# Side-chain variation in a minibinder against a DUF5679 protein

The target is a bacterial DUF5679 domain-containing protein, modelled with this sequence: MPSEKAKENKALTATCVACDKAVSTETAVSLTGIEDGRRKPFVVCIPCANKGWRPPGFAGVYTVRPA

The starting design is a minibinder of 94 residues: SLGATARVSEADDYVVVTVDARVVIRGRPVDAEMKFVFDKKTGRFTIYISSEAPPSANRELARIAIEIAERQPAVRKAMKKYGPPDELAVANAQ

Here is the predicted structure of the unmutated complex.
């Protein structure tokens, strides 16, 4: 049987692939990139994503404001 | 239909409004998680979209996210304070 204790702990944190810090899943984003020829999700904290960090092969960026 | 629920999380340097939406793309229902992130230091507003839809749907997802931003009360309130969106980042959930 899975333990409630382990379940609670996993629901609250993720490790940011950009800075390696533990962060809340509420303040992280998942971005799709390519590693070793395979598509995979990369979890990155919002501060790193806001600084412009993107995984290799990320192609989903759209500029919204008119030039 | 935008039967979306919104959650607001605030940190020292940013505010995140998370919206879980079910949207119709070319006749198919698609679940999308949208995070509307407002950077308090720079004033930058970025929308992060995670969805299982293929990349060919990304432009339509981006358009829908802007419609949600214009209509969802929590997002609208944040946009009045922090400004309109600068960028969208759309990812597939795999």
């Amino acid at each position: 049987m899975p333990s409630e204790k382990a379940k609670e702990n996993k629901a609250l944190t993720a490790t940011c692939v950009a800075c390696d810090k533990a962060v809340s899943t509420e303040t992280a984003v998942s971005l799709t990139g390519i590693e070793d020829g395979r598509r995979k999700p990369f979890v990155v904290c919002i501060p790193c994503a806001n600084k412009g960090w993107r995984p290799p092969g990320f192609a989903g960026v759209y500029t919204v404001r008119p030039a | 239909s935008l039967g979306a629920t919104a959650r607001v999380s605030e940190a020292d340097d940013y505010v995140v409004v998370t919206v879980d939406a079910r949207v119709v793309i070319r006749g198919r229902p698609v679940d999308a998680e949208m995070k509307f992130v407002f950077d308090k230091k720079t004033g930058r507003f970025t929308i992060y979209i995670s969805s299982e839809a293929p990349p060919s749907a990304n432009r339509e997802l981006a358009r829908i996210a802007i419609e949600i931003a214009e209509r969802q009360p929590a997002v609208r309130k944040a946009m009045k304070k922090y400004g309109p969106p600068d960028e969208l980042a759309v990812a597939n959930a795999q």

The site has two adjoining parts. In one, binder strand 5 and the loop before it pair with the backbone of target G60, Y62 and V64, while binder helix 1 rests against the side chains of target Y62 and V64. In the other, binder strands 2 to 4 meet target T25, T27, A28 and V29, along with the target helix carrying I46, P47, A49 and N50.

Structures and outcomes alike are computational: prediction, not an assay, decides each ranking. Every design is made from, and compared with, the best one so far, called the working design. Substitutions always refer to the binder.

## Strand 4, helix 1 and the end of strand 5

The sequence containing Y48E is predicted to bind the target far more loosely. On binder strand 4, Y48 lies against target V29 and A49 and hydrogen bonds to the A49 backbone. The glutamate variant cannot be placed reliably on the target, plausibly because a shorter, charged side chain is a poor cover for this nonpolar patch.

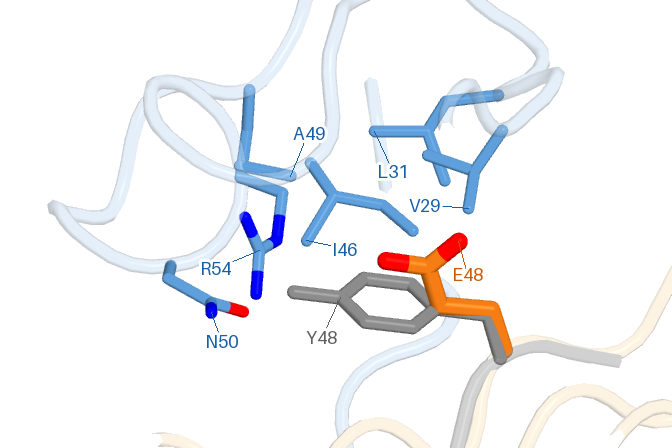
Y48E laid onto the earlier design's pose, with the old side chain in gray, the new one in orange, and target V29, L31, I46, A49, N50 and R54 in blue. Each close-up shows one of several predicted models, with close polar atoms joined by dashes; the description keeps to bonds found in a majority of the models.

Consider next I66A, in helix 1. It leaves predicted binding about the same. Binder I66 touches target V64, whereas alanine makes no lasting contact, which suggests that this hydrophobic touch contributes little. The starting sequence remains the working design.

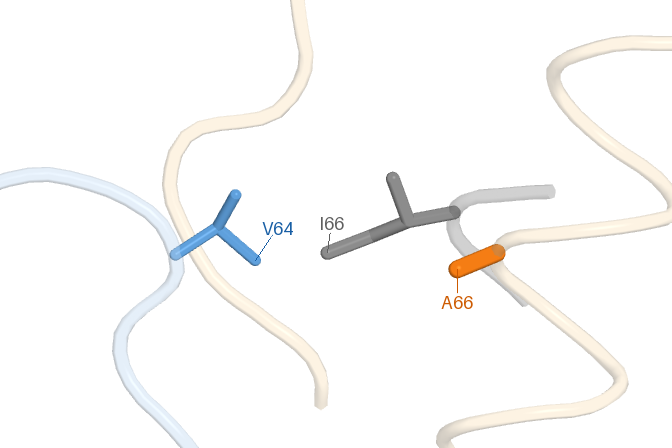
I66A beside target V64.

With N58Y and N92Y, the binder is expected to grip the target about as well as before. In helix 1, binder position 58 exchanges contact with target Y62 for contact with G60. On strand 5, binder Y92 keeps the backbone hydrogen bond to target T32 and also leans on that residue. The substitutions may be individually neutral or may offset each other, and neither is carried forward.

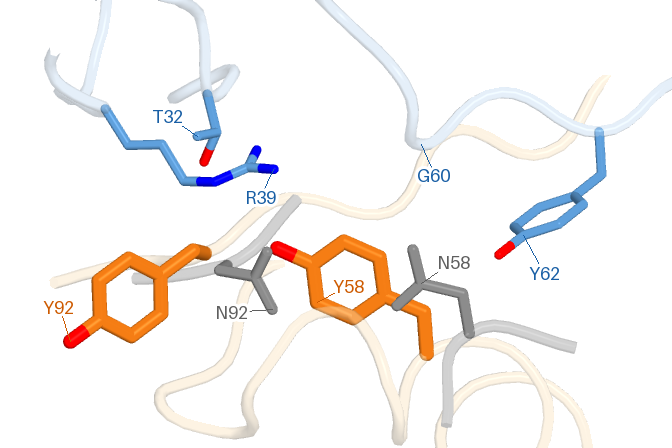
N58Y and N92Y with target T32, R39, G60 and Y62.

## Helix 2 and the following loop

The sequence containing K80R is modelled as binding more tightly, and it becomes the working design. Binder position 80 lies in helix 2, where neither lysine nor arginine stays in contact with the target. Both are positively charged, and the contacts do not explain the gain.

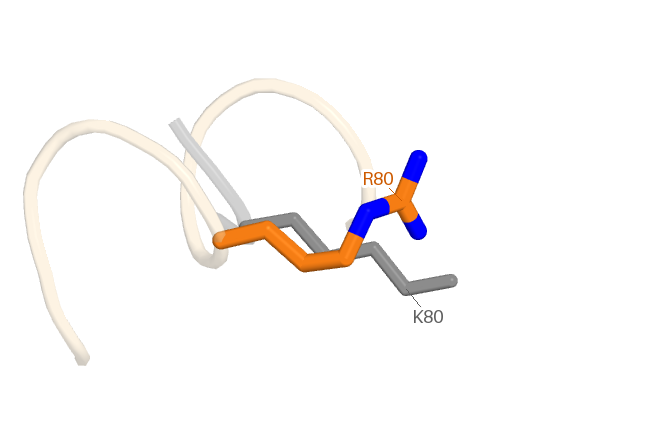
K80R, with no target residue near enough to be drawn.

The next design combines P84Y and D86M in the loop before strand 5. The pair hurts predicted binding. Binder Y84 grazes target R65, where proline had no stable contact, and binder M86 rests on target V64 without the backbone hydrogen bond that aspartate made.

The pose also shifts. Binder Y48 gains a hydrogen bond to target N50, but binder N58 leaves target Y62, binder L88 loses its backbone bond to that residue, and the salt bridge from binder E87 to target R54 breaks. Disturbed strand pairing is a likely cause, although it cannot be assigned to either substitution alone.

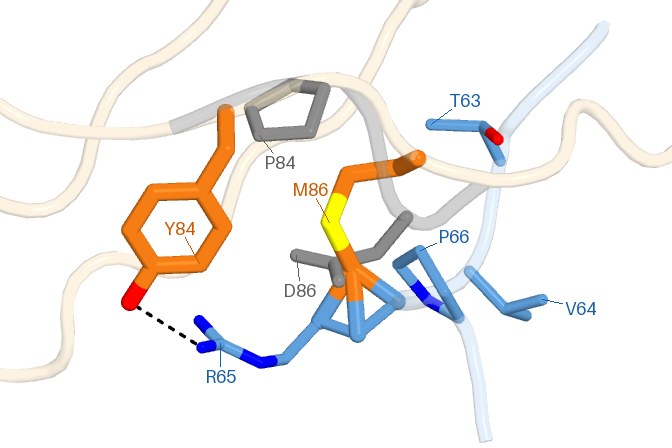
P84Y and D86M, with the old binder laid onto the new pose, near target T63, V64, R65 and P66.

## The sheet and helix 1

With Y48L, the binder is predicted to grip the target far worse. In the working design, binder Y48 covers target V29, L31 and A49 and hydrogen bonds to the A49 backbone, while the leucine variant yields no trustworthy complex. Since both a charged and a nonpolar replacement fare badly, the position seems to need something more particular to tyrosine, such as its broad ring or its reach.

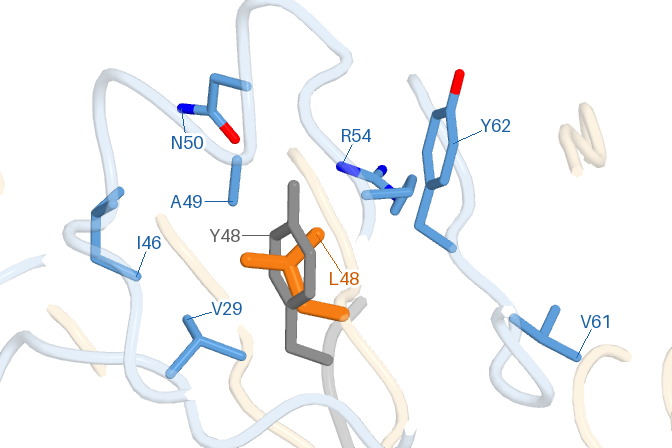
Y48L among target V29, I46, A49, N50, R54, V61 and Y62.

The sequence containing R7Y and N58I is computed to bind more loosely. On strand 1, binder R7 forms a salt bridge with target E26, which the uncharged tyrosine only brushes. Binder I58 loses the contact that asparagine made with target Y62, and binder I66 comes away from target V64. Either substitution could be responsible, as this design does not separate them.

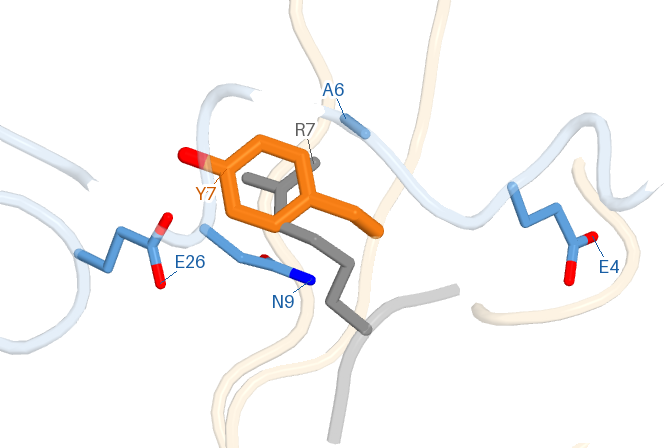
R7Y with target E4, A6, N9 and E26.

Consider now E87I, on strand 5. It weakens predicted binding. Binder E87 pairs its negative charge with target R54, whereas isoleucine lies against target V64 and forms a backbone hydrogen bond with it. Binder Y48 also gains a hydrogen bond to target N50. These additions apparently fail to repay the loss of the salt bridge.

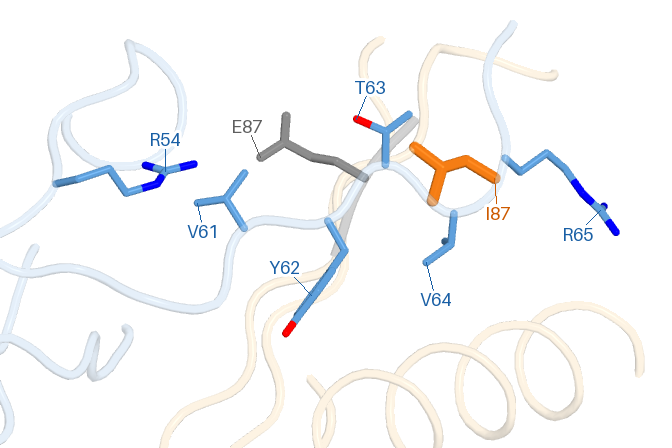
E87I with target R54 and the stretch from V61 to R65.

With I66W and V90M, the binder has a poorer modelled grip on the target. Binder W66 keeps the contact with target V64 and extends to target P66. On strand 5, binder M90 retains the backbone bond to target G60, but now lies against that glycine instead of target Y62. Losing the fit of valine against the aromatic ring may matter, as may the bulk of tryptophan, and the two effects are not resolved.

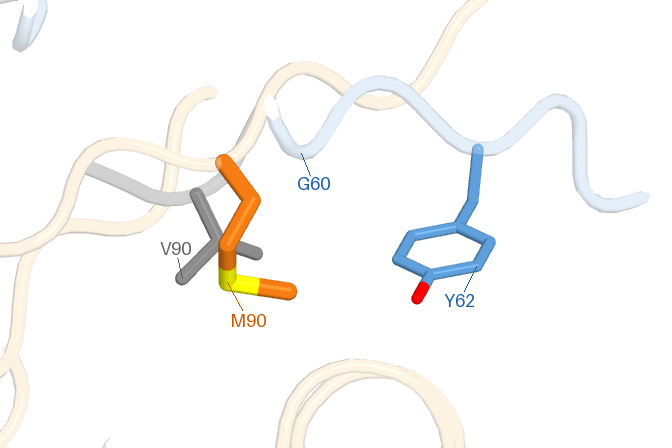
V90M beside target G60 and Y62.

The sequence containing N58I alone is predicted to bind more loosely. Isoleucine again fails to hold the contact with target Y62. Binder I66 also loses target V64, and binder Y48 loses target L31 while gaining a hydrogen bond to target N50. A β-branched residue may sit awkwardly in helix 1 and disturb the surrounding fit. N58I is thus unfavorable without R7Y, whose own effect remains unknown.

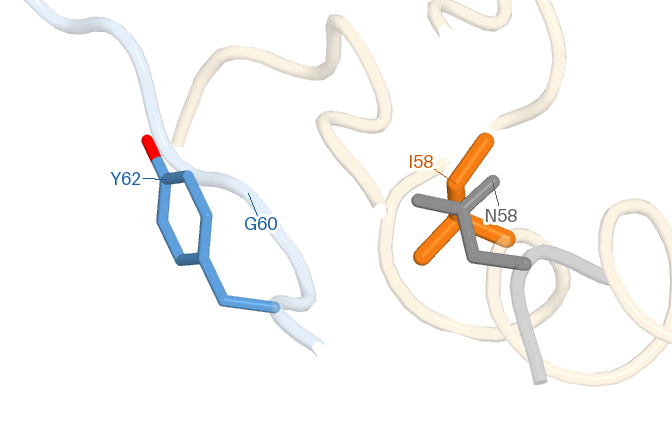
N58I beside target G60 and Y62.

The next substitution is F38Y, on strand 3. It hurts computed binding. Neither ring has a persistent target contact, yet binder I66 separates from target V64 and binder E87 loses its salt bridge to target R54, while binder R7 gains packing against target E26. The effect is presumably indirect, perhaps because the added hydroxyl alters packing within the binder.

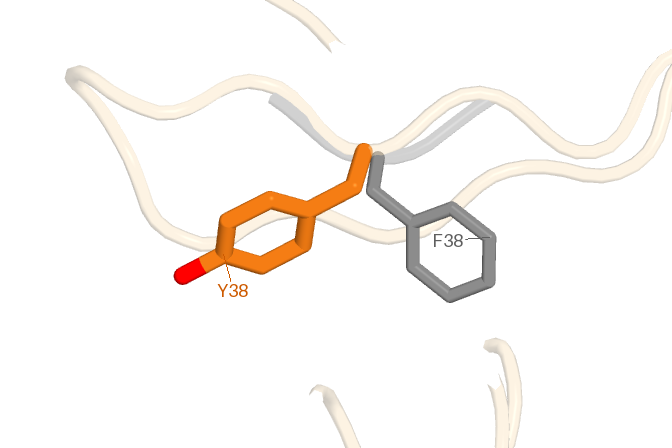
F38Y, with no target residue within drawing distance.

With N58L, the binder is expected to grip the target far worse. Leucine only skims target Y62, against which asparagine rested, and binder V90 loses its contact with the same ring. Binder Y48 gains the hydrogen bond to target N50. Leucine generally suits helices, so β-branching cannot be the whole explanation at position 58. A more consistent inference is that these aliphatic side chains fit poorly beside target Y62, whereas tyrosine, tried only alongside N92Y, may compensate through target G60.

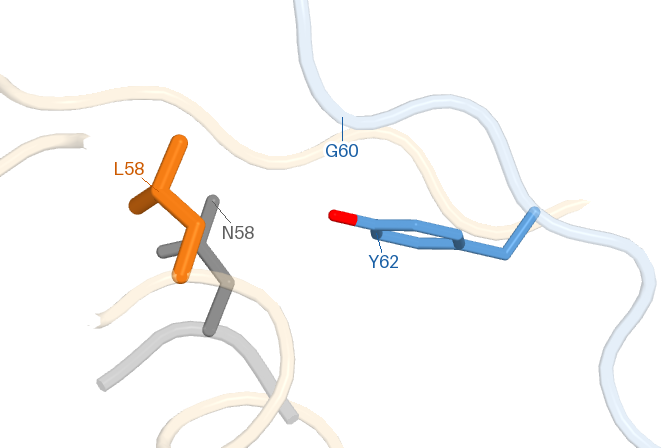
N58L beside target G60 and Y62.

## The paired strand and the face toward the target helix

The sequence containing R80K and L88I is predicted to bind more tightly and becomes the working design. Binder position 80 returns to lysine, still without a lasting target contact. On strand 5, binder I88 keeps the backbone bond to target Y62 and the packing against target V64, but gives up leucine's packing against Y62. Elsewhere, binder D39 meets target N50 and binder A91 meets target S30, while binder Y48 no longer rests on target A49.

This design differs from the start only by L88I, which points to isoleucine as the source of its advantage over that sequence. The preference of β-branched residues for strands is one possible reason.

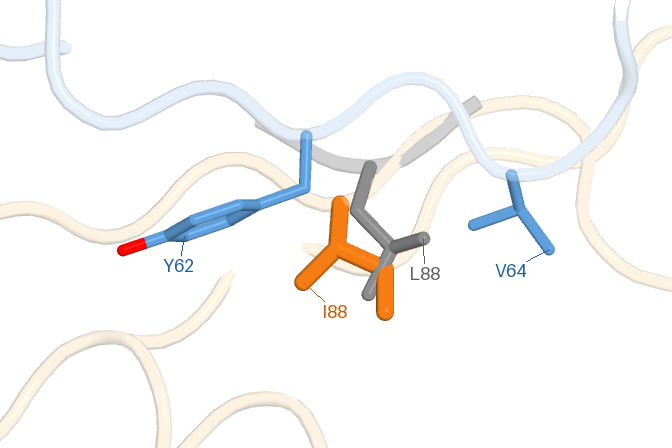
L88I beside target Y62 and V64.

Consider the neighboring substitution E87R. It reduces predicted binding. Binder E87 bridges to target R54 and lies against target V61, whereas arginine makes only glancing contact with target T63 and V64. The new contacts of binder D39 and A91 disappear, although binder Y48 regains target A49 and hydrogen bonds to target N50. Taken with E87I, this suggests that a negative charge opposite target R54 is what matters.

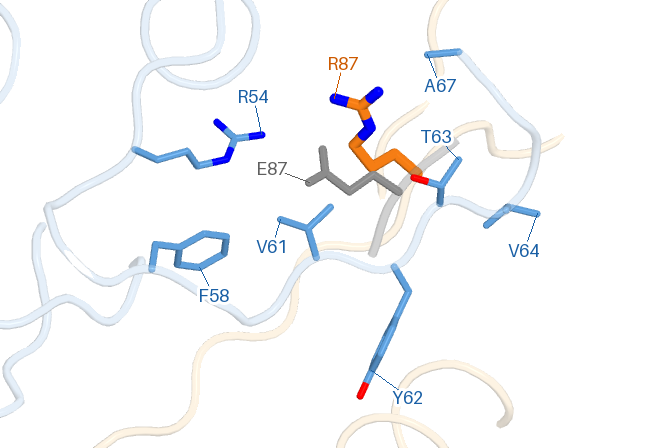
E87R with target R54, F58, V61 to V64, and A67.

With Y48L and N58V, the binder's modelled grip is far worse. In the working design, binder Y48 covers target V29 and L31 and binder N58 touches target Y62, but the variant has no dependable pose from which to read contacts. Y48L alone caused a large loss earlier and may suffice here, leaving the contribution of N58V undetermined.

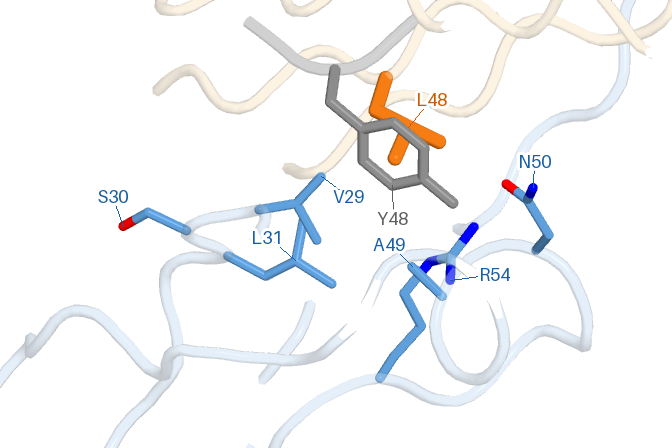
Y48L among target V29, S30, L31, A49, N50 and R54.

The sequence containing D39N is predicted to bind far more tightly, and the substitution is kept. On binder strand 3, aspartate and asparagine both lie against target N50, so the contacts alone do not explain the large gain. The two side chains are nearly the same size, and a neutral amide may simply be less costly to shield from water than a charged carboxylate.

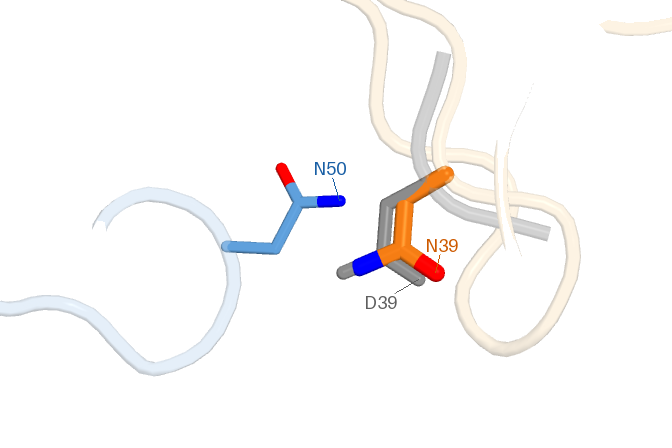
D39N beside target N50.

## The interface as a whole

The best design overall carries D39N and L88I. It ranks far above the start, and its interface is predicted with confidence.

Its sequence is: SLGATARVSEADDYVVVTVDARVVIRGRPVDAEMKFVFNKKTGRFTIYISSEAPPSANRELARIAIEIAERQPAVRKAMKKYGPPDEIAVANAQ

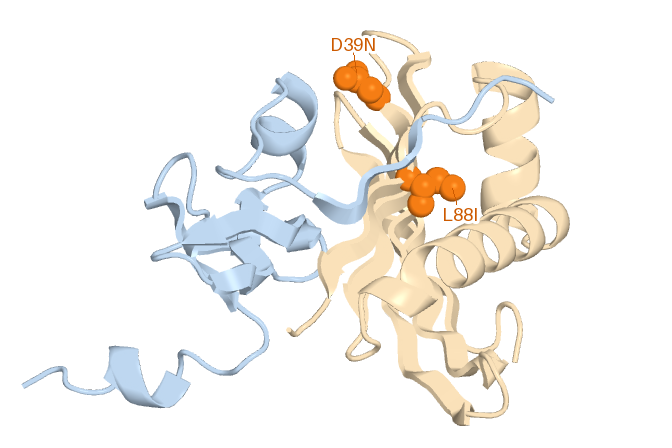
The whole final complex, with the target in pale blue, the binder in pale orange, and the D39N and L88I side chains as orange spheres.

The predictions favor a binder whose residues 86, 88 and 90 pair with the backbone of target V64, Y62 and G60. Along this stretch they prefer glutamate at binder position 87, facing target R54, and isoleucine over leucine at 88. On the other side of the site, they favor tyrosine at binder position 48, over target V29 and L31, and neutral asparagine at binder position 39, beside target N50. In binder helix 1, nothing tried improves on asparagine at 58, while position 66 tolerates alanine.

The predictions disfavor glutamate or leucine at binder position 48, isoleucine or leucine at 58, loss of the acid at 87, and tyrosine at 38. They also disfavor P84Y with D86M and I66W with V90M, though only as pairs. An added contact is not a sufficient guide: the hydrogen bond from binder Y48 to target N50 repeatedly appears in designs with weaker predicted binding. Preserving the strand pairing, the salt bridge to target R54 and the aromatic cover over target V29 and L31 appears to matter more.